The starting design is a 93-residue minibinder against a DUF1883 domain-containing protein from Actinomycetes.

Target sequence: MDHLYFNLGSVAGGACFEVELRGSAARVCLMDDDEYQAYLDGDAYEYYGGFYDFSPVELEVPYDGYWYLVIDSNGRRVKVRVAQIFDD

Starting binder: NKRRNPNAPDLFVEIIKKTDVPFKVQVTQDPGNPWIVTFTVDVDGEILTIIIDLSDVKDGETVILKYIMAGKNLTVTITRDGDEVEVVIELSN

Structure prediction before any mutation:
């Protein structure tokens, strides 16, 4: 269960987040609080996202909730920036 | 087109683990002030909370925070504008 994760808090469906990865590819997983708890417990869980070997990555929150964004680089070194992005 | 909020830090986080024990880091921005960032560090169930105030970071400046776990030592380094500050925290047990 070694991971870096970002507490996004309560966010509306449709909220978009940009993930910048520098140094390595990583699995980037967007999980609501129930799925994140299942992930921690080693239970079956679902997530939005996947494995990315490019940057930046944009992910959209699919519905209102309390969300986490989990970064797993399988022990590889990676610098990660996560920020909400908005229409300009 | 979409853009980041300019009233928030340009912050990169890296974790470096040199031990076999489980190690995870949660990053939380203060809901009322995105320049206050809380790191909750879990080392095999021992919890350490680190709060970092980035409000003095200059416009356009990128901050890199590294969390390095080796043996019983957690090292936090902060790089700002090419300068690096190191803080070493020895975990109990």
């Amino acid at each position: 269960m070694d991971h870096l994760y970002f507490n996004l808090g309560s966010v509306a469906g449709g909220a978009c987040f940009e993930v910048e990865l520098r140094g390595s590819a990583a699995r980037v997983c967007l999980m609501d609080d129930d799925e994140y708890q299942a992930y921690l417990d080693g239970d079956a869980y679902e997530y939005y996202g996947g494995f990315y070997d490019f940057s930046p990555v944009e992910l959209e929150v699919p519905y209102d909730g309390y969300w986490y964004l989990v970064i797993d680089s399988n022990g590889r070194r990676v610098k990660v920036r996560v920020a909400q992005i908005f229409d300009d | 087109n979409k853009r980041r909020n300019p009233n928030a830090p340009d912050l990169f986080v890296e974790i470096i683990k040199k031990t076999d024990v489980p190690f995870k880091v949660q990053v939380t921005q203060d809901p009322g002030n995105p320049w206050i960032v809380t790191f909750t560090v879990d080392v095999d169930g021992e919890i350490l909370t680190i709060i970092i105030d980035l409000s003095d970071v200059k416009d356009g400046e990128t901050v890199i925070l590294k969390y390095i776990m080796a043996g019983k030592n957690l090292t936090v380094t902060i790089t700002r504008d090419g300068d690096e500050v190191e803080v070493v925290i020895e975990l109990s047990n």

Every structure and change in binding described here is computed, not measured.

Three binder segments make backbone hydrogen bonds to the target. The N-terminal loop follows the target's tail at F86 and D88, strand 1 pairs with target V80 amid basic side chains, and strand 2 runs along target H3, Y5 and N7. Each mutant is built on and compared with the template, the best design so far.

## Mutant 1

R3D replaces an arginine that lies against target D88 and bonds to F86 through its backbone. E14Q neutralizes a glutamate salt-bridged to target R77 and K79. The predicted loss is large, and no reliable pose emerges. Aspartate may repel the acidic tail, while glutamine cannot keep the salt bridges.

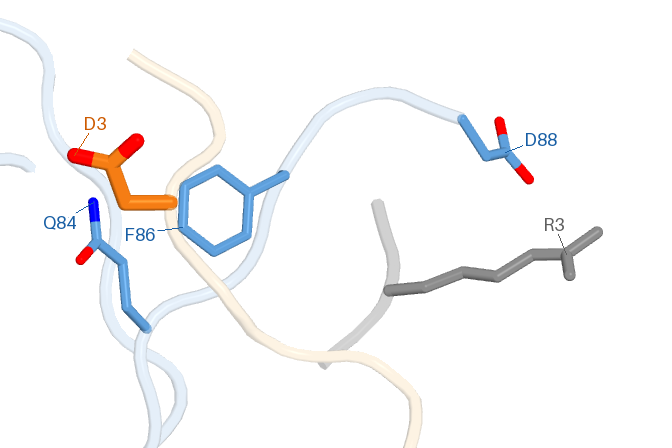
R3D laid onto the template's pose, with the old side chain gray, the new one orange and target Q84, F86 and D88 blue. Throughout, dashed lines are the polar contacts of just the one model drawn; only those that persist from model to model count as bonds in the text.

## Mutant 2

R3H and E14R alter the same residues, beside target D88 and target R77 and K79 respectively. The mutant is far inferior by the score. The binder shifts, neither new side chain holds a steady contact, and salt bridges to target D87 and R81 disappear. Repulsion between binder R14 and the basic patch plausibly contributes.

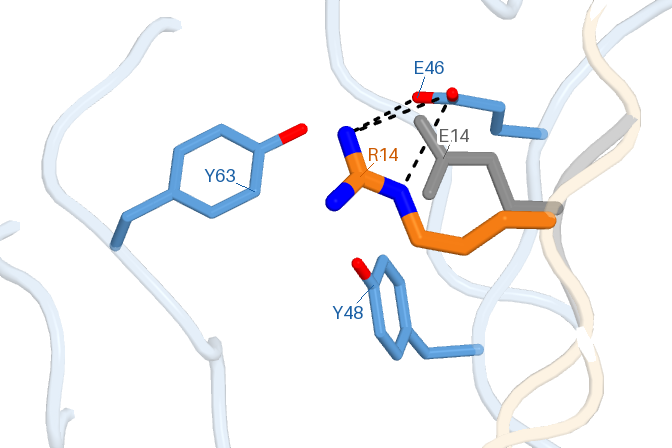
E14R, with the template laid onto the new pose, near target E46, Y48 and Y63.

## Mutant 3

R3F and E14D revisit those contacts, and F12P removes a ring nestled among target E20, R22, K79, V80 and R81. A large predicted loss follows, with no dependable pose. Proline could both empty that site and distort strand 1, though its effect is not isolated.

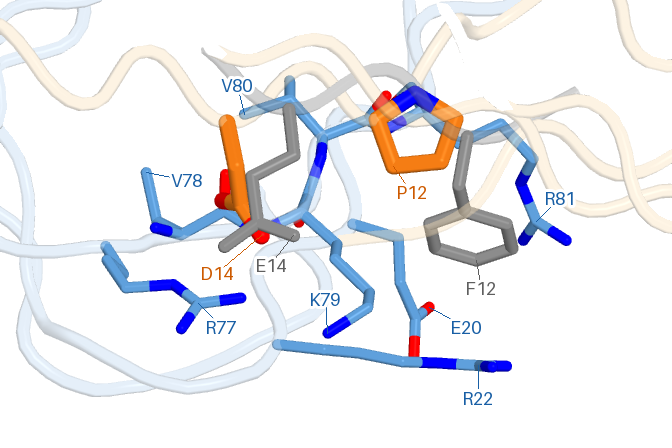
F12P and E14D on the template's pose, with target E20, R22 and R77 through R81.

## Mutant 4

R3M changes the neighbor of target D88, R4Y the arginine against target R81 and A83, and K24H the lysine on target H3 and Y5. By the score, the combination is far inferior. M3 keeps the old contacts, Y4 hydrogen-bonds to target E18 but leaves R81, and H24 retains only Y5. Binder K2 also loses its salt bridge to target D87, perhaps part of the cost.

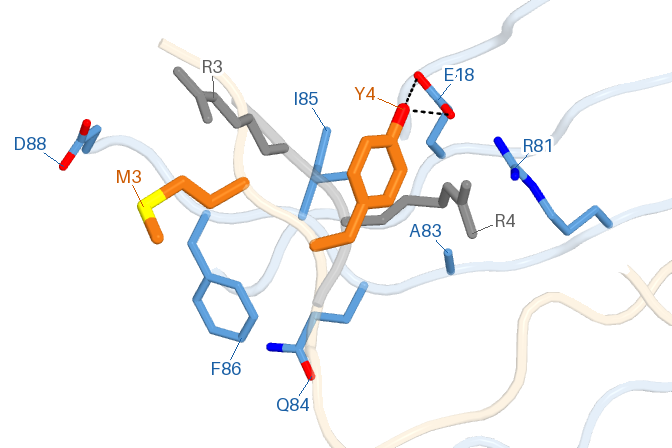
R4Y and R3M among target E18, R81, A83, I85, F86 and D88.

## Mutant 5

K2I replaces a lysine that touches target C16, I85 and F86 and pairs with D87. This alone brings a large predicted loss. Isoleucine reaches only I85, and binder E14 loses its bridge to target K79. Position 2 appears to need length and positive charge.

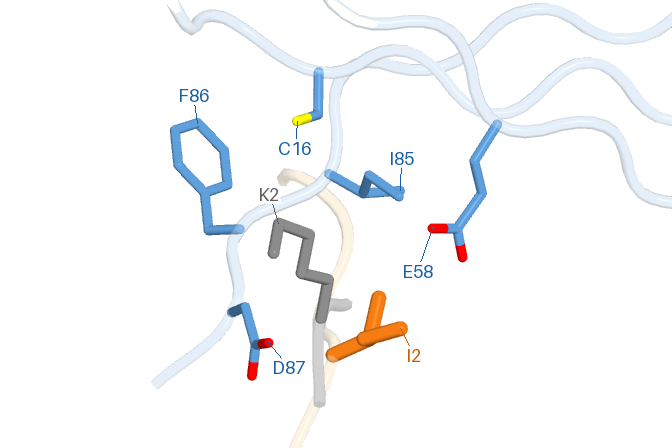
K2I with target C16, E58, I85, F86 and D87.

## Mutant 6

K2R changes the same partner of target D87, and I64L changes a residue resting on target K79. The mutant is superior by the score and becomes the template. R2 bridges both target E58 and D87, L64 stays on K79, and binder F23 gains a backbone bond to target H3. Arginine's broad charged group is a likely contributor, although the replacements are not tested separately.

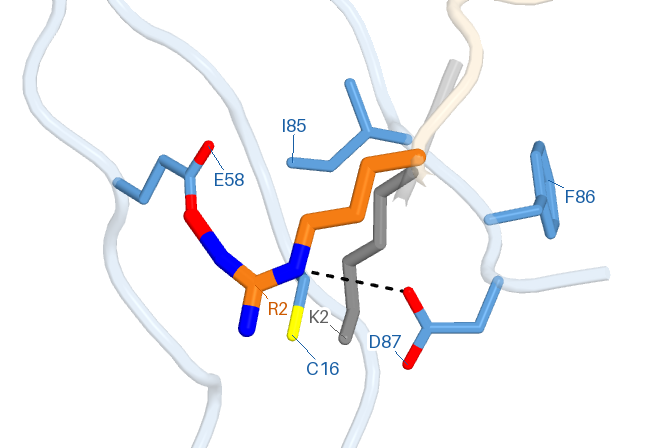
K2R beside target C16, E58, I85, F86 and D87.

## Mutant 7

I15M puts a flexible side chain where isoleucine meets target H3 and L4. The result is a predicted loss. Methionine keeps both contacts and adds a backbone bond to target V78, but neighboring binder E14 loses packing and its bridge to target K79. The branched isoleucine may hold strand 1 in better shape.

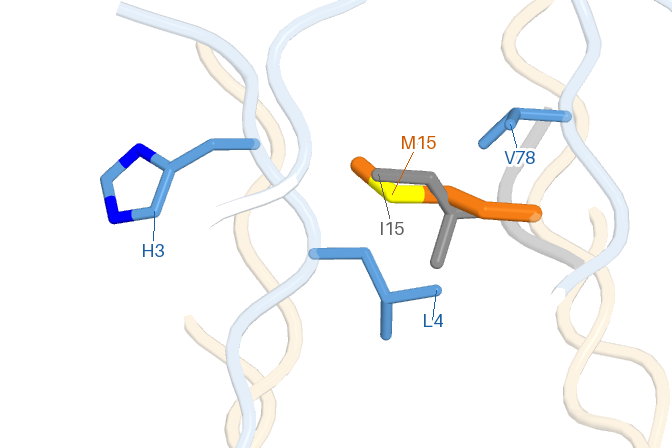
I15M with target H3, L4 and V78.

## Mutant 8

R2H replaces the partner of target E58 and D87, V13M a valine touching target L4 and backbone-bonded to V80, and P22Y a proline grazing target D2. The mutant is far inferior by the score and cannot be placed reliably. Histidine, short and mostly neutral, probably cannot sustain arginine's bridges, but the other replacements may matter too.

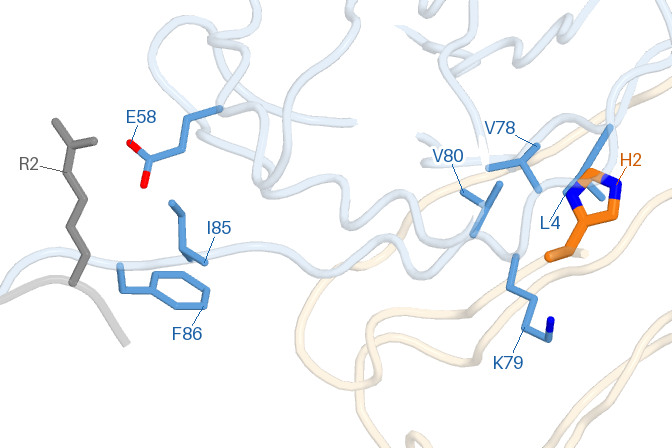
R2H on the template's pose, with target residues including E58, I85 and F86.

## Mutant 9

E14N removes the charge facing target R77 and K79. K24D and V25K alter the stretch along target H3 and Y5, where the valine also touches L4. The predicted loss is large, and the pose is uncertain. Lost salt bridges and a lysine beside hydrophobic L4 are both plausible causes.

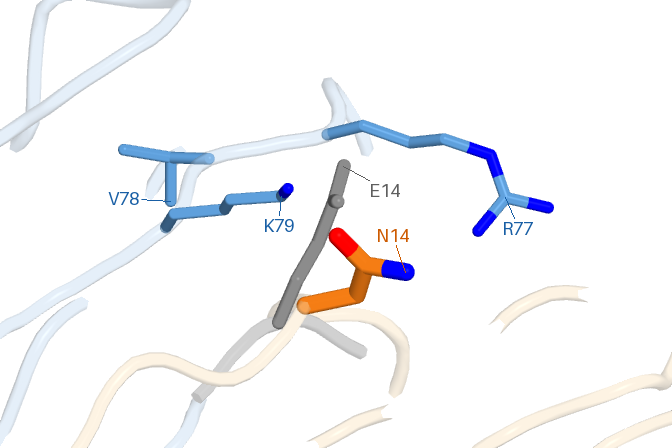
E14N with target R77, V78 and K79.

## Mutant 10

Q26V replaces a glutamine that lies on target Y5 and hydrogen-bonds to N7. It gives a predicted gain and is carried forward. Valine touches only Y5. Binder K17 and F23 trade contacts with target D2 for contacts with H3, and binder V13 reaches target F6. Valine's preference for strands may outweigh the missing hydrogen bond.

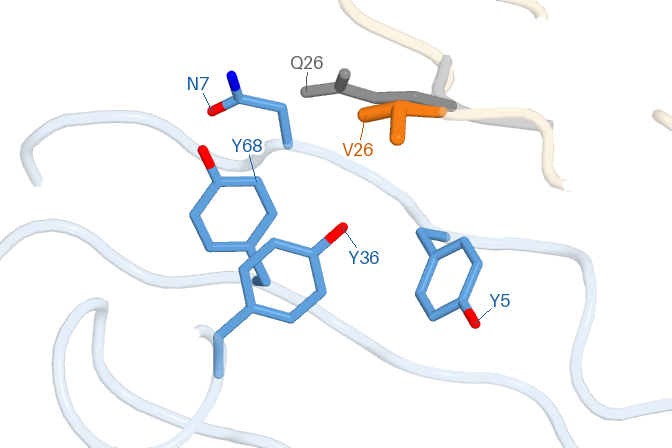
Q26V near target Y5, N7, Y36 and Y68.

## Mutant 11

K24I and V26E replace two residues on target Y5, while K72E reverses a charge with no steady target contact. Together they are far inferior by the score. I24 and E26 remain on Y5, and E26 reaches N7, but binder E84 and E86 lose target R22 and K79 respectively. The new charge at 72 might disturb those glutamates indirectly.

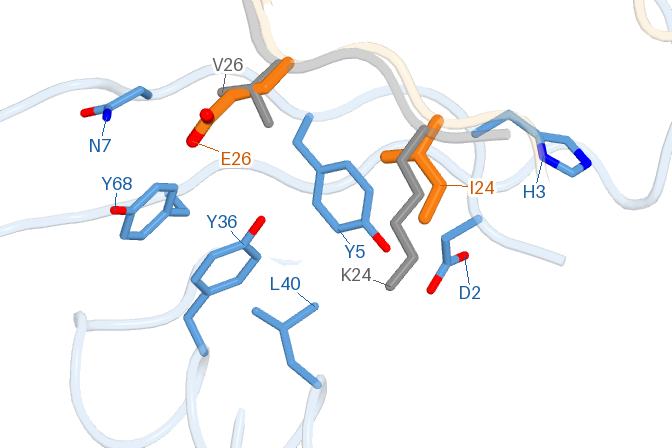
V26E and K24I with target H3, Y5, N7 and their neighbors.

## Mutant 12

E86S shortens a glutamate that leans on target K79. Predicted binding is essentially unchanged, so the template stays. Serine hydrogen-bonds to K79, apparently an even exchange.

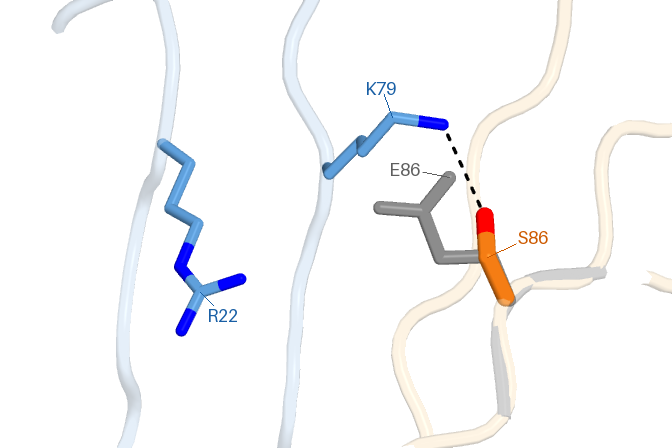
E86S with target R22 and K79.

## Mutant 13

N5Y changes a residue brushing target Q84, V25A one backbone-paired with target H3 and Y5, and V26E one resting on Y5. By the score, the mutant is about level with the template, which is retained. A25 keeps the pairing, E26 hydrogen-bonds to target N7, and the new tyrosine only skims the target. A salt bridge to target D2 returns while those to E18 and R81 vanish, so the effects may cancel.

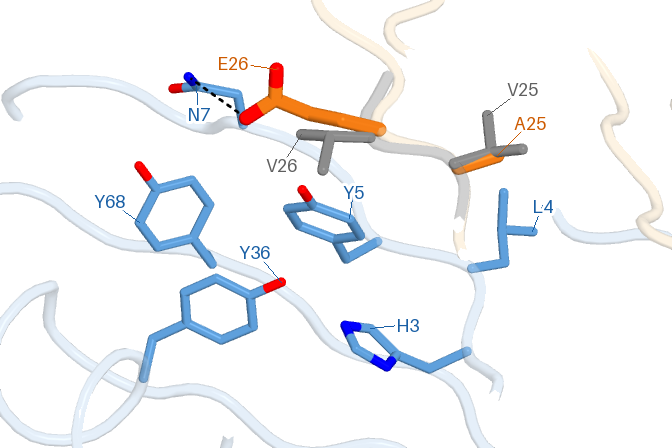
V26E and V25A along target H3, L4, Y5 and N7.

## Mutant 14

V13F enlarges a residue against target L4 and F6, I16V trims one on target R77, and K24M replaces the lysine on target Y5. This mutant is inferior by the score. F13 loses L4 and V16 scarcely reaches R77, although M24 adds target L40. A looser fit along strand 1 seems likely.

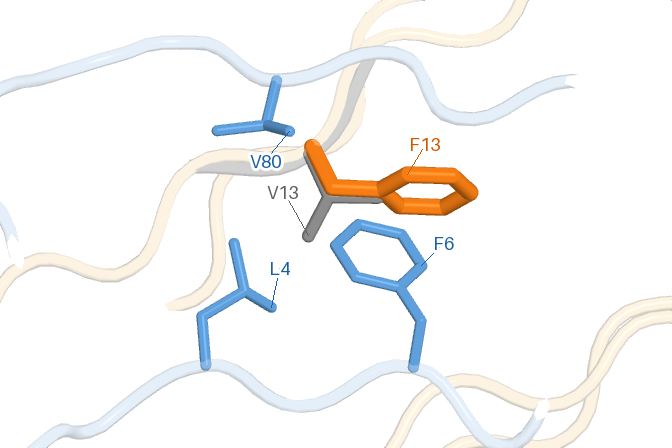
V13F with target L4, F6 and V80.

## Mutant 15

K17S and K24V replace lysines touching target H3 and Y5 respectively, and V25D replaces the valine backbone-paired with both. A large predicted loss results, without a trustworthy pose. Aspartate suits strands poorly and may undo the pairing, though it is not tested alone.

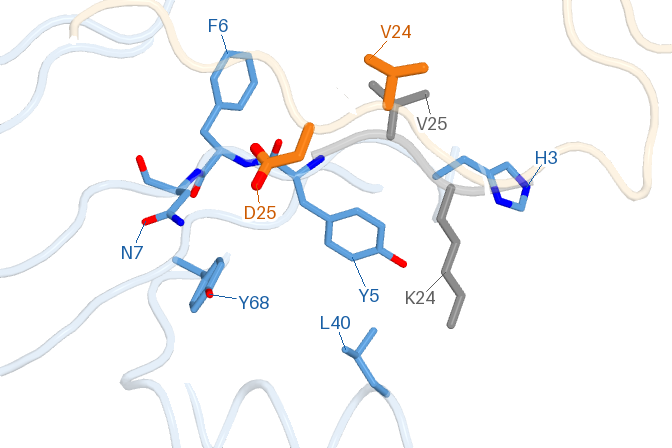
V25D and K24V on the template's pose, near target H3, Y5, F6 and N7.

## Mutant 16

K24I and V26E again replace the residues on target Y5, now with A70G in a loop position lacking steady target contact. The mutant is superior by the score and becomes the template. I24 covers target H3 and Y5, E26 hydrogen-bonds to N7, binder K17 regains its bridge to target D2, and binder E14 bonds to the backbone of target V78. Mutant 11 differs only at positions 70 and 72, so residues outside the interface matter, in ways direct contacts do not explain.

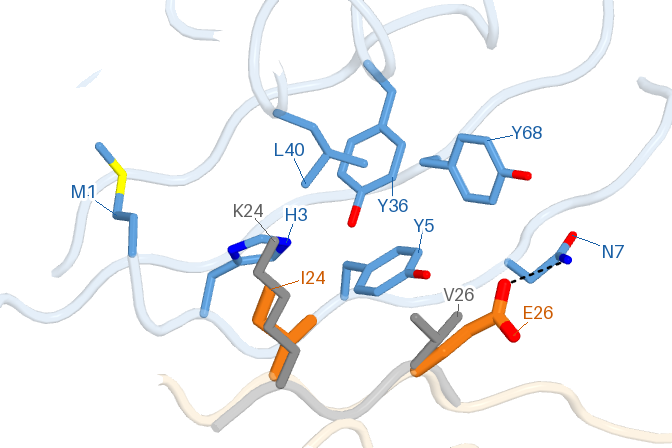
K24I and V26E with target H3, Y5, N7 and their neighbors.

## Mutant 17

R4N shortens the arginine on target R81 and A83, and V25W enlarges the valine against target L4. The predicted loss is large. Binder N4 hardly meets the target, while W25 keeps valine's contacts. Binder D10 loses its bridge to target R81, and I15 loses target H3. Arginine's packing may be worth the nearby like charge, or tryptophan may crowd its neighbors.

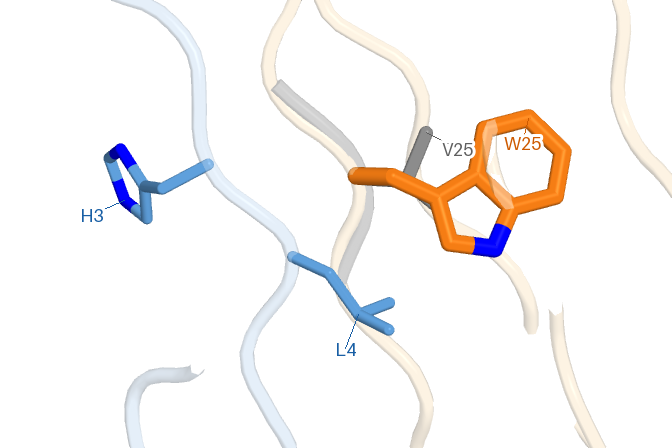
V25W with target H3 and L4.

## Mutant 18

I24V trims the residue on target H3 and Y5, and E86Y replaces the glutamate on target K79. There is no appreciable predicted change, and the template stands. Those contacts persist, and Y86 adds a hydrogen bond to target R22, suggesting some tolerance at both positions.

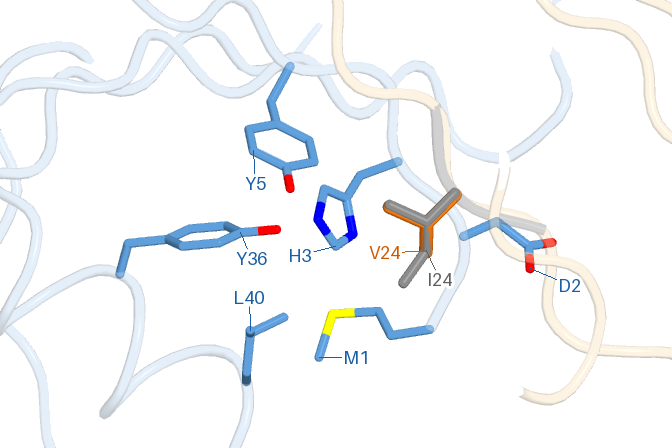
I24V among target M1, D2, H3, Y5, Y36 and L40.

## The final design

The best design is mutant 16, far superior to the start by the score and confidently modelled at its interface. Relative to the start, it carries K2R, K24I, Q26E, I64L and A70G.

Final binder: NRRRNPNAPDLFVEIIKKTDVPFIVEVTQDPGNPWIVTFTVDVDGEILTIIIDLSDVKDGETVLLKYIMGGKNLTVTITRDGDEVEVVIELSN

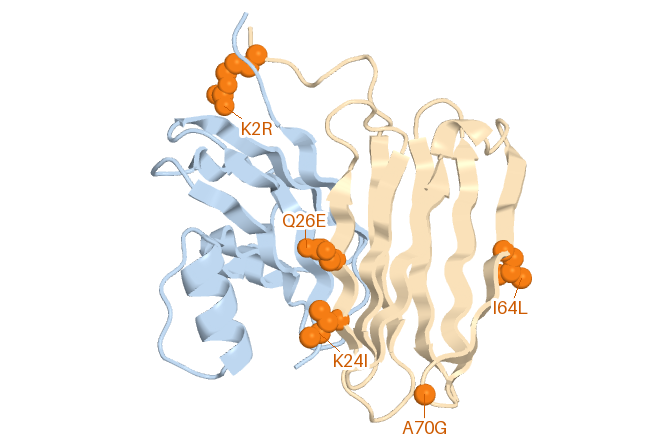
The final complex, with the target pale blue, the binder pale orange and side chains that differ from the start as orange spheres.

The predictions favor a binder that pairs its backbone with two target strands and matches the surrounding charges. At binder position 2 they favor a long positive side chain, with arginine reaching target E58 and D87. At 14 they favor glutamate facing target R77 and K79, although every replacement there comes with other changes. The same caveat applies to keeping R3, R4 and the aromatic F12.

Compact, branched hydrophobic residues at binder 13, 15 and 25 appear to suit the surface around target L4. Isoleucine or valine fits at 24, valine or glutamate can serve at 26 depending on context, and 86 is permissive. The predictions argue against removing the charges at 2 and 14, putting proline in strand 1, enlarging 13, or placing charge or bulk at 25.